Nanobody edits at the interface with a Sphingobacterium DUF4905 protein

The target was a DUF4905 domain-containing protein from Sphingobacterium.

Target sequence: MNTFAMSKYTISSAFSQTFRFPIWKIEVDEHSKLLAIECRDPETTLPYITVMGFDGTIKLDHYLLPEKEWTLAAIQKEVVVLRKVSENSPVSPGVWVLNHEIPNTDFLFHQYQYIGILNGYIQIRPQHITSGFEQYFSLVSNQISTRIDSEIKPFDNNIVFPLEFNGQKPVFLLHYKNEDLWISKSGPNFLWSFHEKQDEKYNIRLLISNKNEILDEAMIIRNLELKLVQIYFQIGCQIFLLTHNKREFVSYLV

Starting nanobody, numbered sequentially rather than by an antibody scheme: AVQLQASGGGFVQPGGSLRLSCAASGFTYSGYVIGWFRQAPGKEREFVSAIYWNSKSVYYADSVKGRFTISRDNSKNTVYLQMNSLRAEDTATYYCAAGRAVLVALPHFPLYQYWGQGTQVTVSS

Structure prediction before any mutation:
Amino acid sequence: MNTFAMSKYTISSAFSQTFRFPIWKIEVDEHSKLLAIECRDPETTLPYITVMGFDGTIKLDHYLLPEKEWTLAAIQKEVVVLRKVSENSPVSPGVWVLNHEIPNTDFLFHQYQYIGILNGYIQIRPQHITSGFEQYFSLVSNQISTRIDSEIKPFDNNIVFPLEFNGQKPVFLLHYKNEDLWISKSGPNFLWSFHEKQDEKYNIRLLISNKNEILDEAMIIRNLELKLVQIYFQIGCQIFLLTHNKREFVSYLV
Amino acid sequence: AVQLQASGGGFVQPGGSLRLSCAASGFTYSGYVIGWFRQAPGKEREFVSAIYWNSKSVYYADSVKGRFTISRDNSKNTVYLQMNSLRAEDTATYYCAAGRAVLVALPHFPLYQYWGQGTQVTVSS
Repeated sequence: MNTFAMSKYTISSAFSQTFRFPIWKIEVDEHSKLLAIECRDPETTLPYITVMGFDGTIKLDHYLLPEKEWTLAAIQKEVVVLRKVSENSPVSPGVWVLNHEIPNTDFLFHQYQYIGILNGYIQIRPQHITSGFEQYFSLVSNQISTRIDSEIKPFDNNIVFPLEFNGQKPVFLLHYKNEDLWISKSGPNFLWSFHEKQDEKYNIRLLISNKNEILDEAMIIRNLELKLVQIYFQIGCQIFLLTHNKREFVSYLV
Repeated sequence: AVQLQASGGGFVQPGGSLRLSCAASGFTYSGYVIGWFRQAPGKEREFVSAIYWNSKSVYYADSVKGRFTISRDNSKNTVYLQMNSLRAEDTATYYCAAGRAVLVALPHFPLYQYWGQGTQVTVSS
């Protein structure tokens, strides 16, 4: 019996982190294995930025932003991109390029609006222009240009969400008394997840299977007051979950 | 280039119906929450409705519950807002927006990354 291939599908904890304030937004750089997390104080609505690794290591801890109108736009390598927004307009001038590794190397562009993020560039536009005339801030050279290589692509992550399973339950799942069932994949295997009601609260169970049998299972969250709308998001072989109060952020290797 | 196209607005009498559409180009909605916001002249932009693409979970502002229905069509990568029993106070420019579904505070427009240009809805006799 070769045990090495089968043992790689064990469910194990990657991190469990409690935040002081509810999480409003999470941005990802899957290549650098970094998360940027925006929390907000419920009383002041002021935003705090945390940058952490997929292993739970903190790179930037609750960095307070000076105005509620700043919000997280992206993360790529050492750079967190912030943009200004208002309740009266989704496009407001203000782009802040925050280096979470080296202090006092930020760039702040009050005269530009954020358009998007590309591999190695931030796409921006001068504040008085409503369309076209995009310019590009290089994350490498820290210079603004009006042109880039046409082959430069939008910065993107392969973020996967489980899908609601409405088919006939596989035989190996029939003994579970679940009201919901969600499916995704981890490598060649299936990931199954659902809520289990216990004592007026909910637990979340996760199972890894092949076509025929359960390979591993775990109760990944316990004692939720409410069902989660989104059980988790997945990047590669790692899942990430927020609890219903948005302050507990947990992750598992799958 | 990522682009959202909102359409389906128009003029309608009170009690009438309209269906708005929001189609994406340059990306698919998988992993996104898609929201509708509206803004009348001189007023703040307000949340109307949202749908999590993958789970199909839906949310409505209290002012539209029971009258508006949000839905999706996976094959067309499009979100719809069916607006029934329209009232004069529903008159506004309606904007669709998309943000990563890991966002947790649906009414807060700063959480949406991409925005459409909007479509006008006018309810008047």

All structures and changes in binding described here were computed, and none was measured.

The first candidate, L103R in CDR3, was expected to be a weaker binder than the starting design. It replaced a hydrophobic leucine with a long, positively charged arginine. Neither nanobody could be placed reliably on the target, so there were no contacts to explain the difference. The starting design remained the parent, the sequence on which the next edit was made.

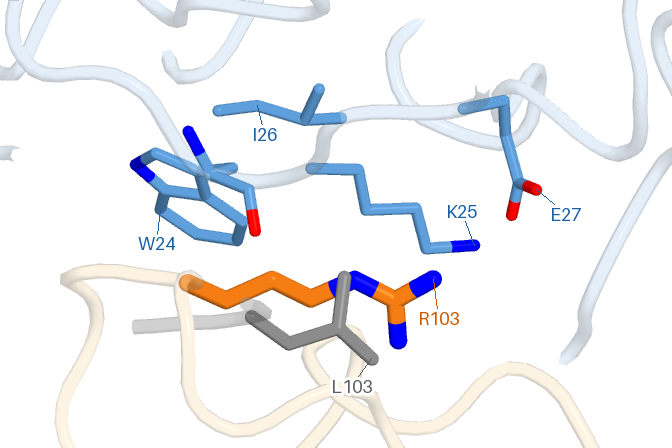
L103R with the old side chain in gray, the new one in orange, and target residues Trp24, Lys25, Ile26 and Glu27 in blue. Here and below, any dashes link polar atoms that lie close in one sampled model; some don't hold up in repeat predictions, and the text doesn't count them.

With A101G, also in CDR3, predicted binding was much stronger. The parent had no dependable placement, whereas this candidate settled onto the target with Gly101 just grazing the target's strand residues Ile26 and Glu27. Glycine has no side chain to contribute, so the benefit probably came from making room. Removing the methyl group may have let the loop approach the strand more closely, or allowed a backbone shape that alanine disfavors. This candidate became the parent.

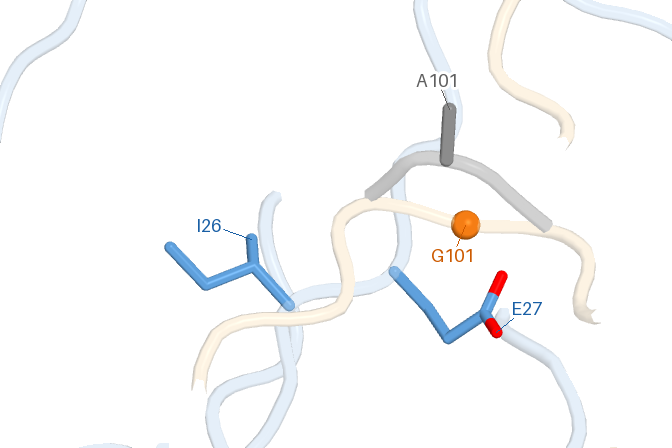
A101G beside target Ile26 and Glu27, with the earlier nanobody superimposed on the new pose.

V104W, further along CDR3, made predicted binding much weaker. Val104 had nestled against the target's Ile23, Trp24, Leu242 and Lys246 while forming a backbone-to-backbone hydrogen bond with Trp24. Tryptophan kept only the contacts with Leu242 and Lys246, and the binder's Val102 also stopped packing against target Ile26. The likely explanation was that a small, branched side chain fitted this largely hydrophobic spot, while the bulky indole pushed the loop off the strand. Valine was retained.

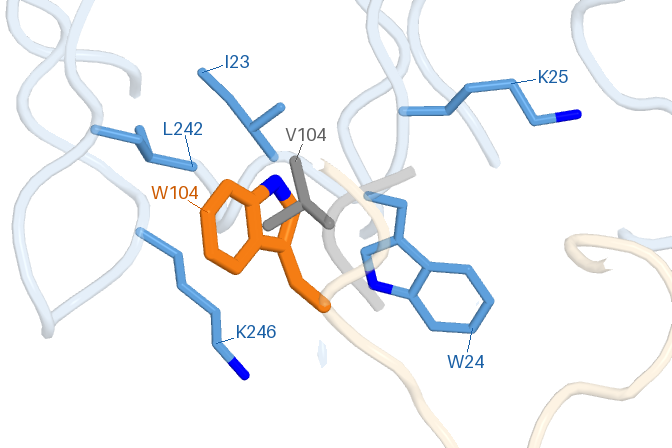
V104W among target residues Ile23, Trp24, Lys25, Leu242 and Lys246.

The candidate carrying L103H was expected to be a weaker binder than the parent. Leu103 had only brushed the target's Trp24 and Lys25, and histidine rested more fully against Lys25. Elsewhere, the binder's framework Arg45 gained contact with target Pro90, and the backbone of its Tyr112 formed a hydrogen bond with target Arg83. However, the main-chain hydrogen bond between binder Val102 and target Ile26 disappeared. Pairing with that strand may have mattered more than the added contacts, and the edit was dropped.

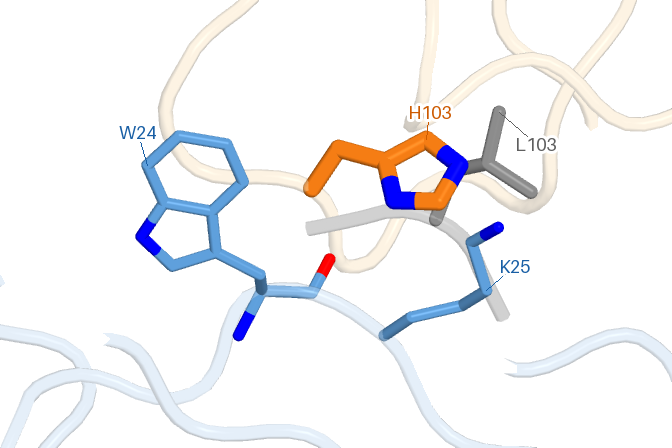
L103H next to the target's Trp24 and Lys25.

Predicted binding was far weaker after Y112Q in CDR3. Tyr112 had made only a glancing contact with target Arg83, yet with glutamine there the nanobody no longer had a reliable position on the target. So light a contact did not account for so large an effect. The aromatic ring may have helped hold the long loop in shape, something a flexible, polar glutamine would do less well. The parent kept its tyrosine.

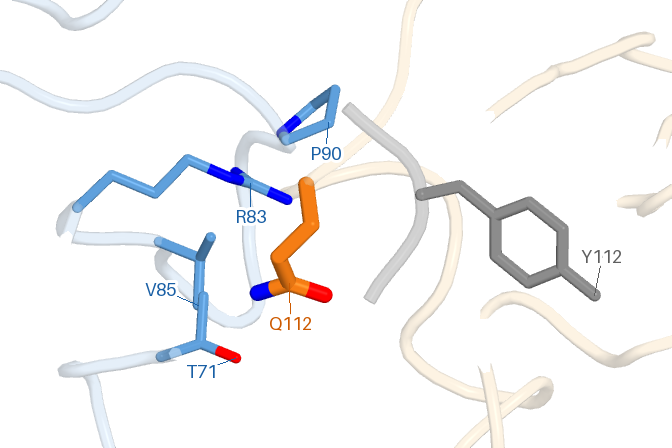
Y112Q overlaid on the parent's pose, with target Thr71, Arg83, Val85 and Pro90.

A105Y, another CDR3 edit, left predicted binding essentially unchanged. Alanine and tyrosine both lay against target Trp24, and both made the same backbone-to-backbone hydrogen bond with it. This suggested that the position worked mostly through its main chain, with space for a large ring but little use for one. The edit was not carried forward.

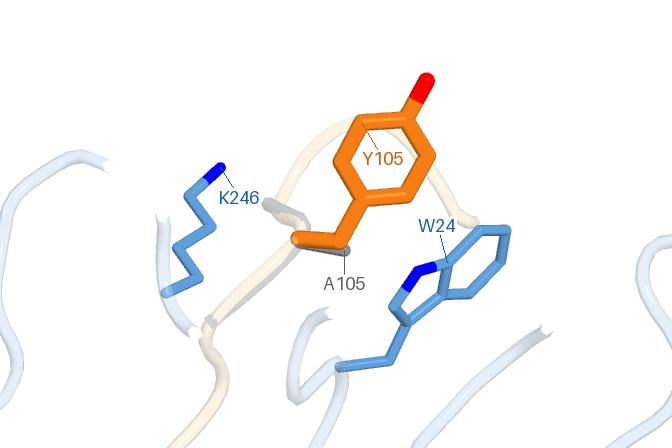
A105Y with target residues Trp24 and Lys246.

Changing the CDR3 arginine with R100Y gave a candidate expected to be a much weaker binder. Arg100 had donated a hydrogen bond to the backbone of Phe155, in a target loop, and the tyrosine variant could not be placed with any certainty. Arginine carries several hydrogen-bond donors and a positive charge at the end of a flexible chain, and a rigid, neutral ring probably could not reproduce that reach or chemistry. Arg100 stayed.

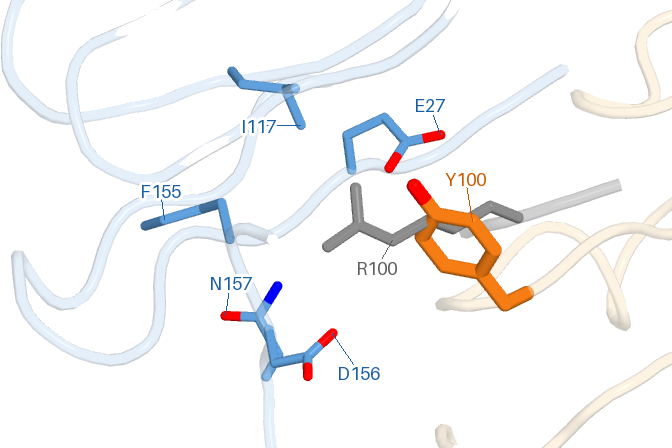
R100Y shown with the target's Glu27, Ile117, Phe155, Asp156 and Asn157.

In CDR1, S30R led to stronger predicted binding. Ser30 had made no consistent contact, while the longer arginine just reached Asn158 in a target loop. Other parts of the binder shifted too: Trp53 now packed against target Phe161, Lys56 met target Trp182, and Arg100 formed a salt bridge with target Glu27, although Val102 lost its packing against target Ile26. Since the new arginine touched the target so lightly, the gain may have come largely from this wider adjustment. The candidate, carrying A101G and S30R, became the parent.

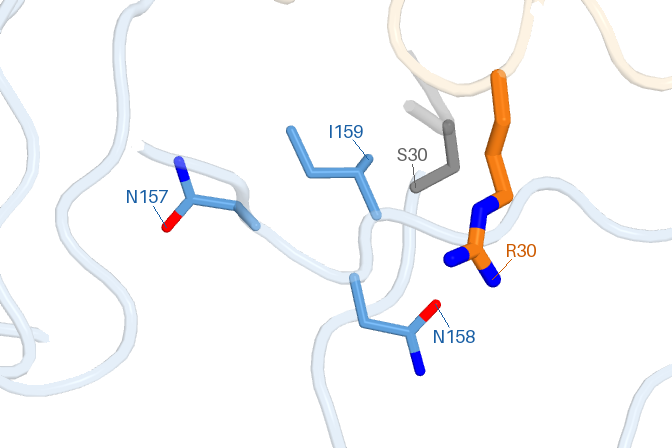
S30R near target residues Asn157, Asn158 and Ile159.

K56G in CDR2 was expected to make a weaker binder. Lys56 had lain against target Trp182, a pairing that suits lysine's long aliphatic stem and charged tip, and glycine had no lasting contact with the target. The binder's Ser55 picked up a hydrogen bond to target Gln230, but its Trp53 came away from target Phe161 and its Arg100 lost the salt bridge to target Glu27. A more flexible CDR2 may have added to the cost of removing the side chain. Lysine was kept.

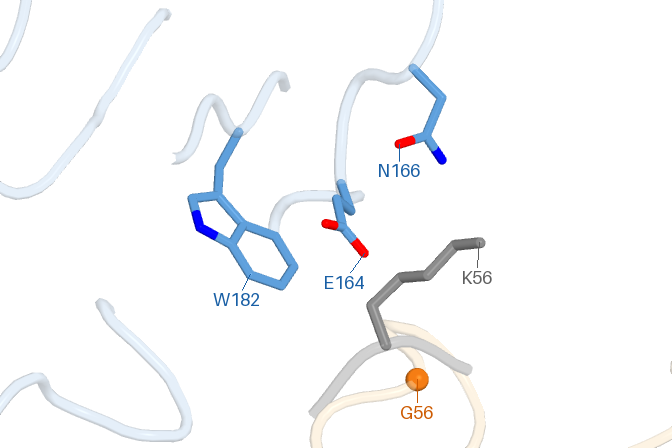
K56G with the target's Glu164, Asn166 and Trp182.

For L111I in CDR3, predicted binding was weaker than the parent's. Leu111 had packed against target Lys25 and hydrogen-bonded through its backbone to target Arg83. Isoleucine contacted both Trp24 and Lys25 of the target but lacked that bond. In CDR2, Tyr52 and Trp53 also lost contact with target Phe161, as did Lys56 with target Trp182. Moving the side-chain branch next to the backbone plausibly altered the loop enough to change how the whole nanobody sat. The edit was set aside.

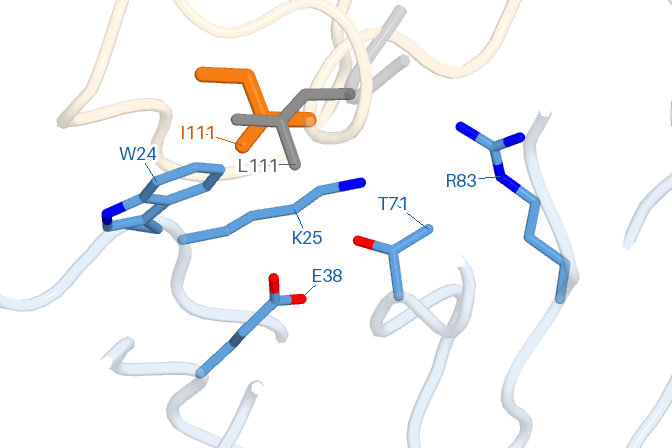
L111I amid target Trp24, Lys25, Glu38, Thr71 and Arg83.

Y114D, at the end of CDR3, produced much weaker predicted binding. The tyrosine had hydrogen-bonded to the backbone of Ile115 in a target strand, whereas aspartate found no stable partner. The binder's Trp53, Lys56 and Arg100 also lost their respective interactions with target Phe161, Trp182 and Glu27. Aspartate was probably too short to span the gap, and its charged carboxylate could not donate a hydrogen bond as a hydroxyl can. The parent was unchanged.

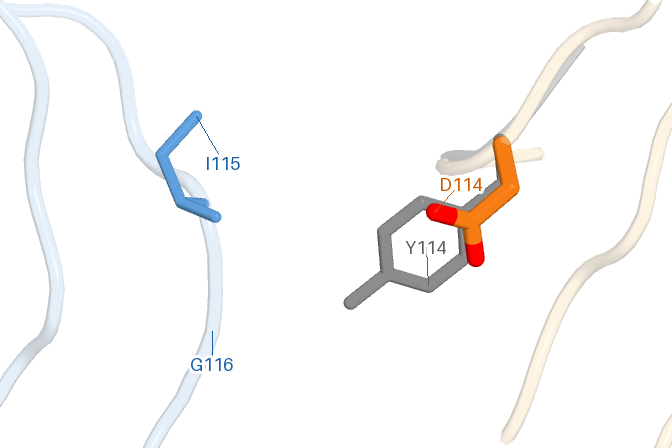
Y114D alongside target Ile115 and Gly116.

The L103D candidate was expected to be a far weaker binder. In this parent, Leu103 rested against target Lys25, and with aspartate in its place no trustworthy pose emerged. An acid beside a lysine can look attractive, but much of a lysine side chain is hydrocarbon, which may have been the surface leucine used. Arginine, histidine and aspartate each fared worse than leucine here, consistent with a preference for a nonpolar side chain. Leucine stayed in place.

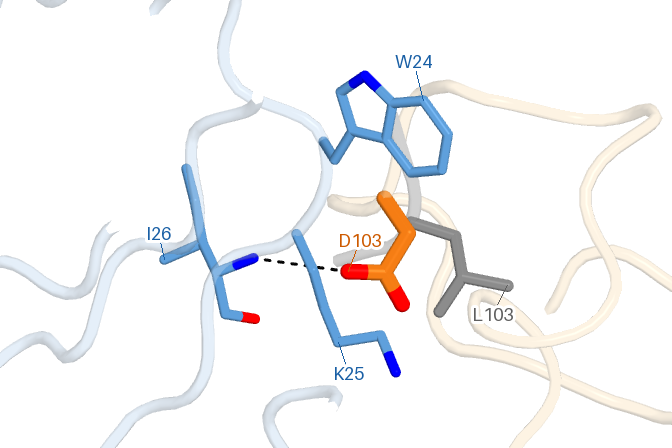
L103D beside target residues Trp24, Lys25 and Ile26.

After P110S in CDR3, predicted binding was stronger. Serine preserved both of proline's interactions, a hydrogen bond from its backbone to target Arg83 and packing against target Val85. The neighboring binder residue Leu111 gained contact with target Trp24, while binder Lys56 lost contact with target Trp182. The unchanged contacts at position 110 did not explain the gain, though releasing proline's backbone constraint may have let Leu111 settle more snugly. The edit joined A101G and S30R in the new parent.

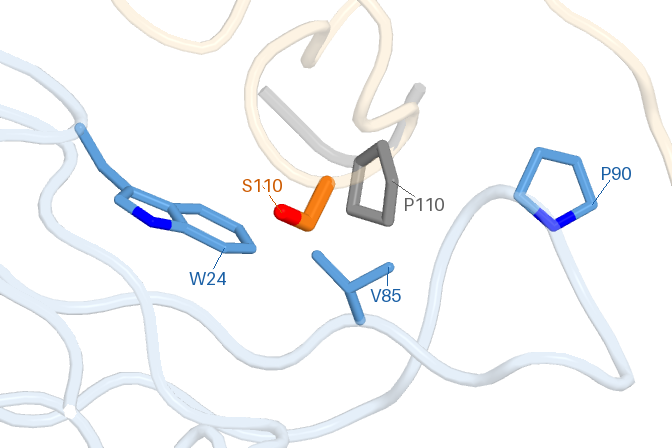
P110S with the target's Trp24, Val85 and Pro90.

S57I in CDR2 was expected to bind about as well as the parent. Ser57 had formed a hydrogen bond with target Gln230, and isoleucine instead packed against Gln230 and target Phe161. Trading a polar interaction for nonpolar contact appeared to come out even, and serine was retained.

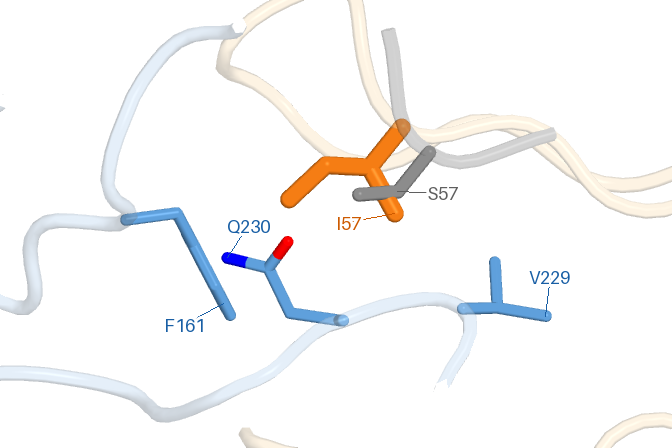
S57I near target Phe161, Val229 and Gln230.

The best design overall carried S30R, A101G and P110S, and its predicted binding was much stronger than that of the starting nanobody, with a confidently modelled interface.

Its sequence was: AVQLQASGGGFVQPGGSLRLSCAASGFTYRGYVIGWFRQAPGKEREFVSAIYWNSKSVYYADSVKGRFTISRDNSKNTVYLQMNSLRAEDTATYYCAAGRGVLVALPHFSLYQYWGQGTQVTVSS

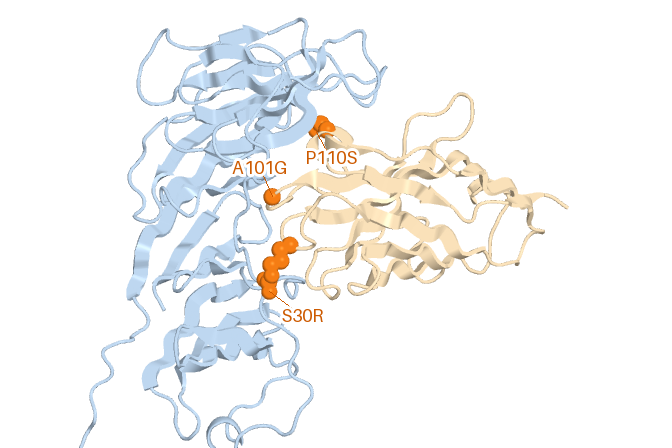
The whole final complex, with the target in pale blue, the nanobody in pale orange, and the S30R, A101G and P110S positions as orange spheres.

Taken together, the predictions favored a CDR3 lying closely along the target's strand from Trp24 to Glu27. Binder Val102 paired its backbone with target Ile26, and binder Val104 and Ala105 did so with target Trp24. This stretch did best with glycine at 101, nonpolar leucine at 103 and compact valine at 104, while 105 accepted either alanine or tyrosine. Side chains with long reach and hydrogen-bond donors flanked it: binder Arg100 engaged target Glu27 and the Phe155 backbone, and binder Tyr114 reached the backbone of target Ile115. Near the target's Arg83 and Val85, the preferred binder residues were serine at 110, leucine at 111 and aromatic tyrosine at 112.

Outside CDR3, the predictions favored arginine at binder position 30, which hydrogen-bonded to target Asn158 in the final model, and the aromatic binder residues Tyr52 and Trp53 lay against target Phe161. Lysine did better than glycine at 56, although its contact did not persist, and 57 tolerated serine or isoleucine. The changes to avoid, by these predictions, were extra bulk at 101 or 104, charged or polar residues at 103, branching next to the backbone at 111, and giving up Arg100, Tyr112 or Tyr114.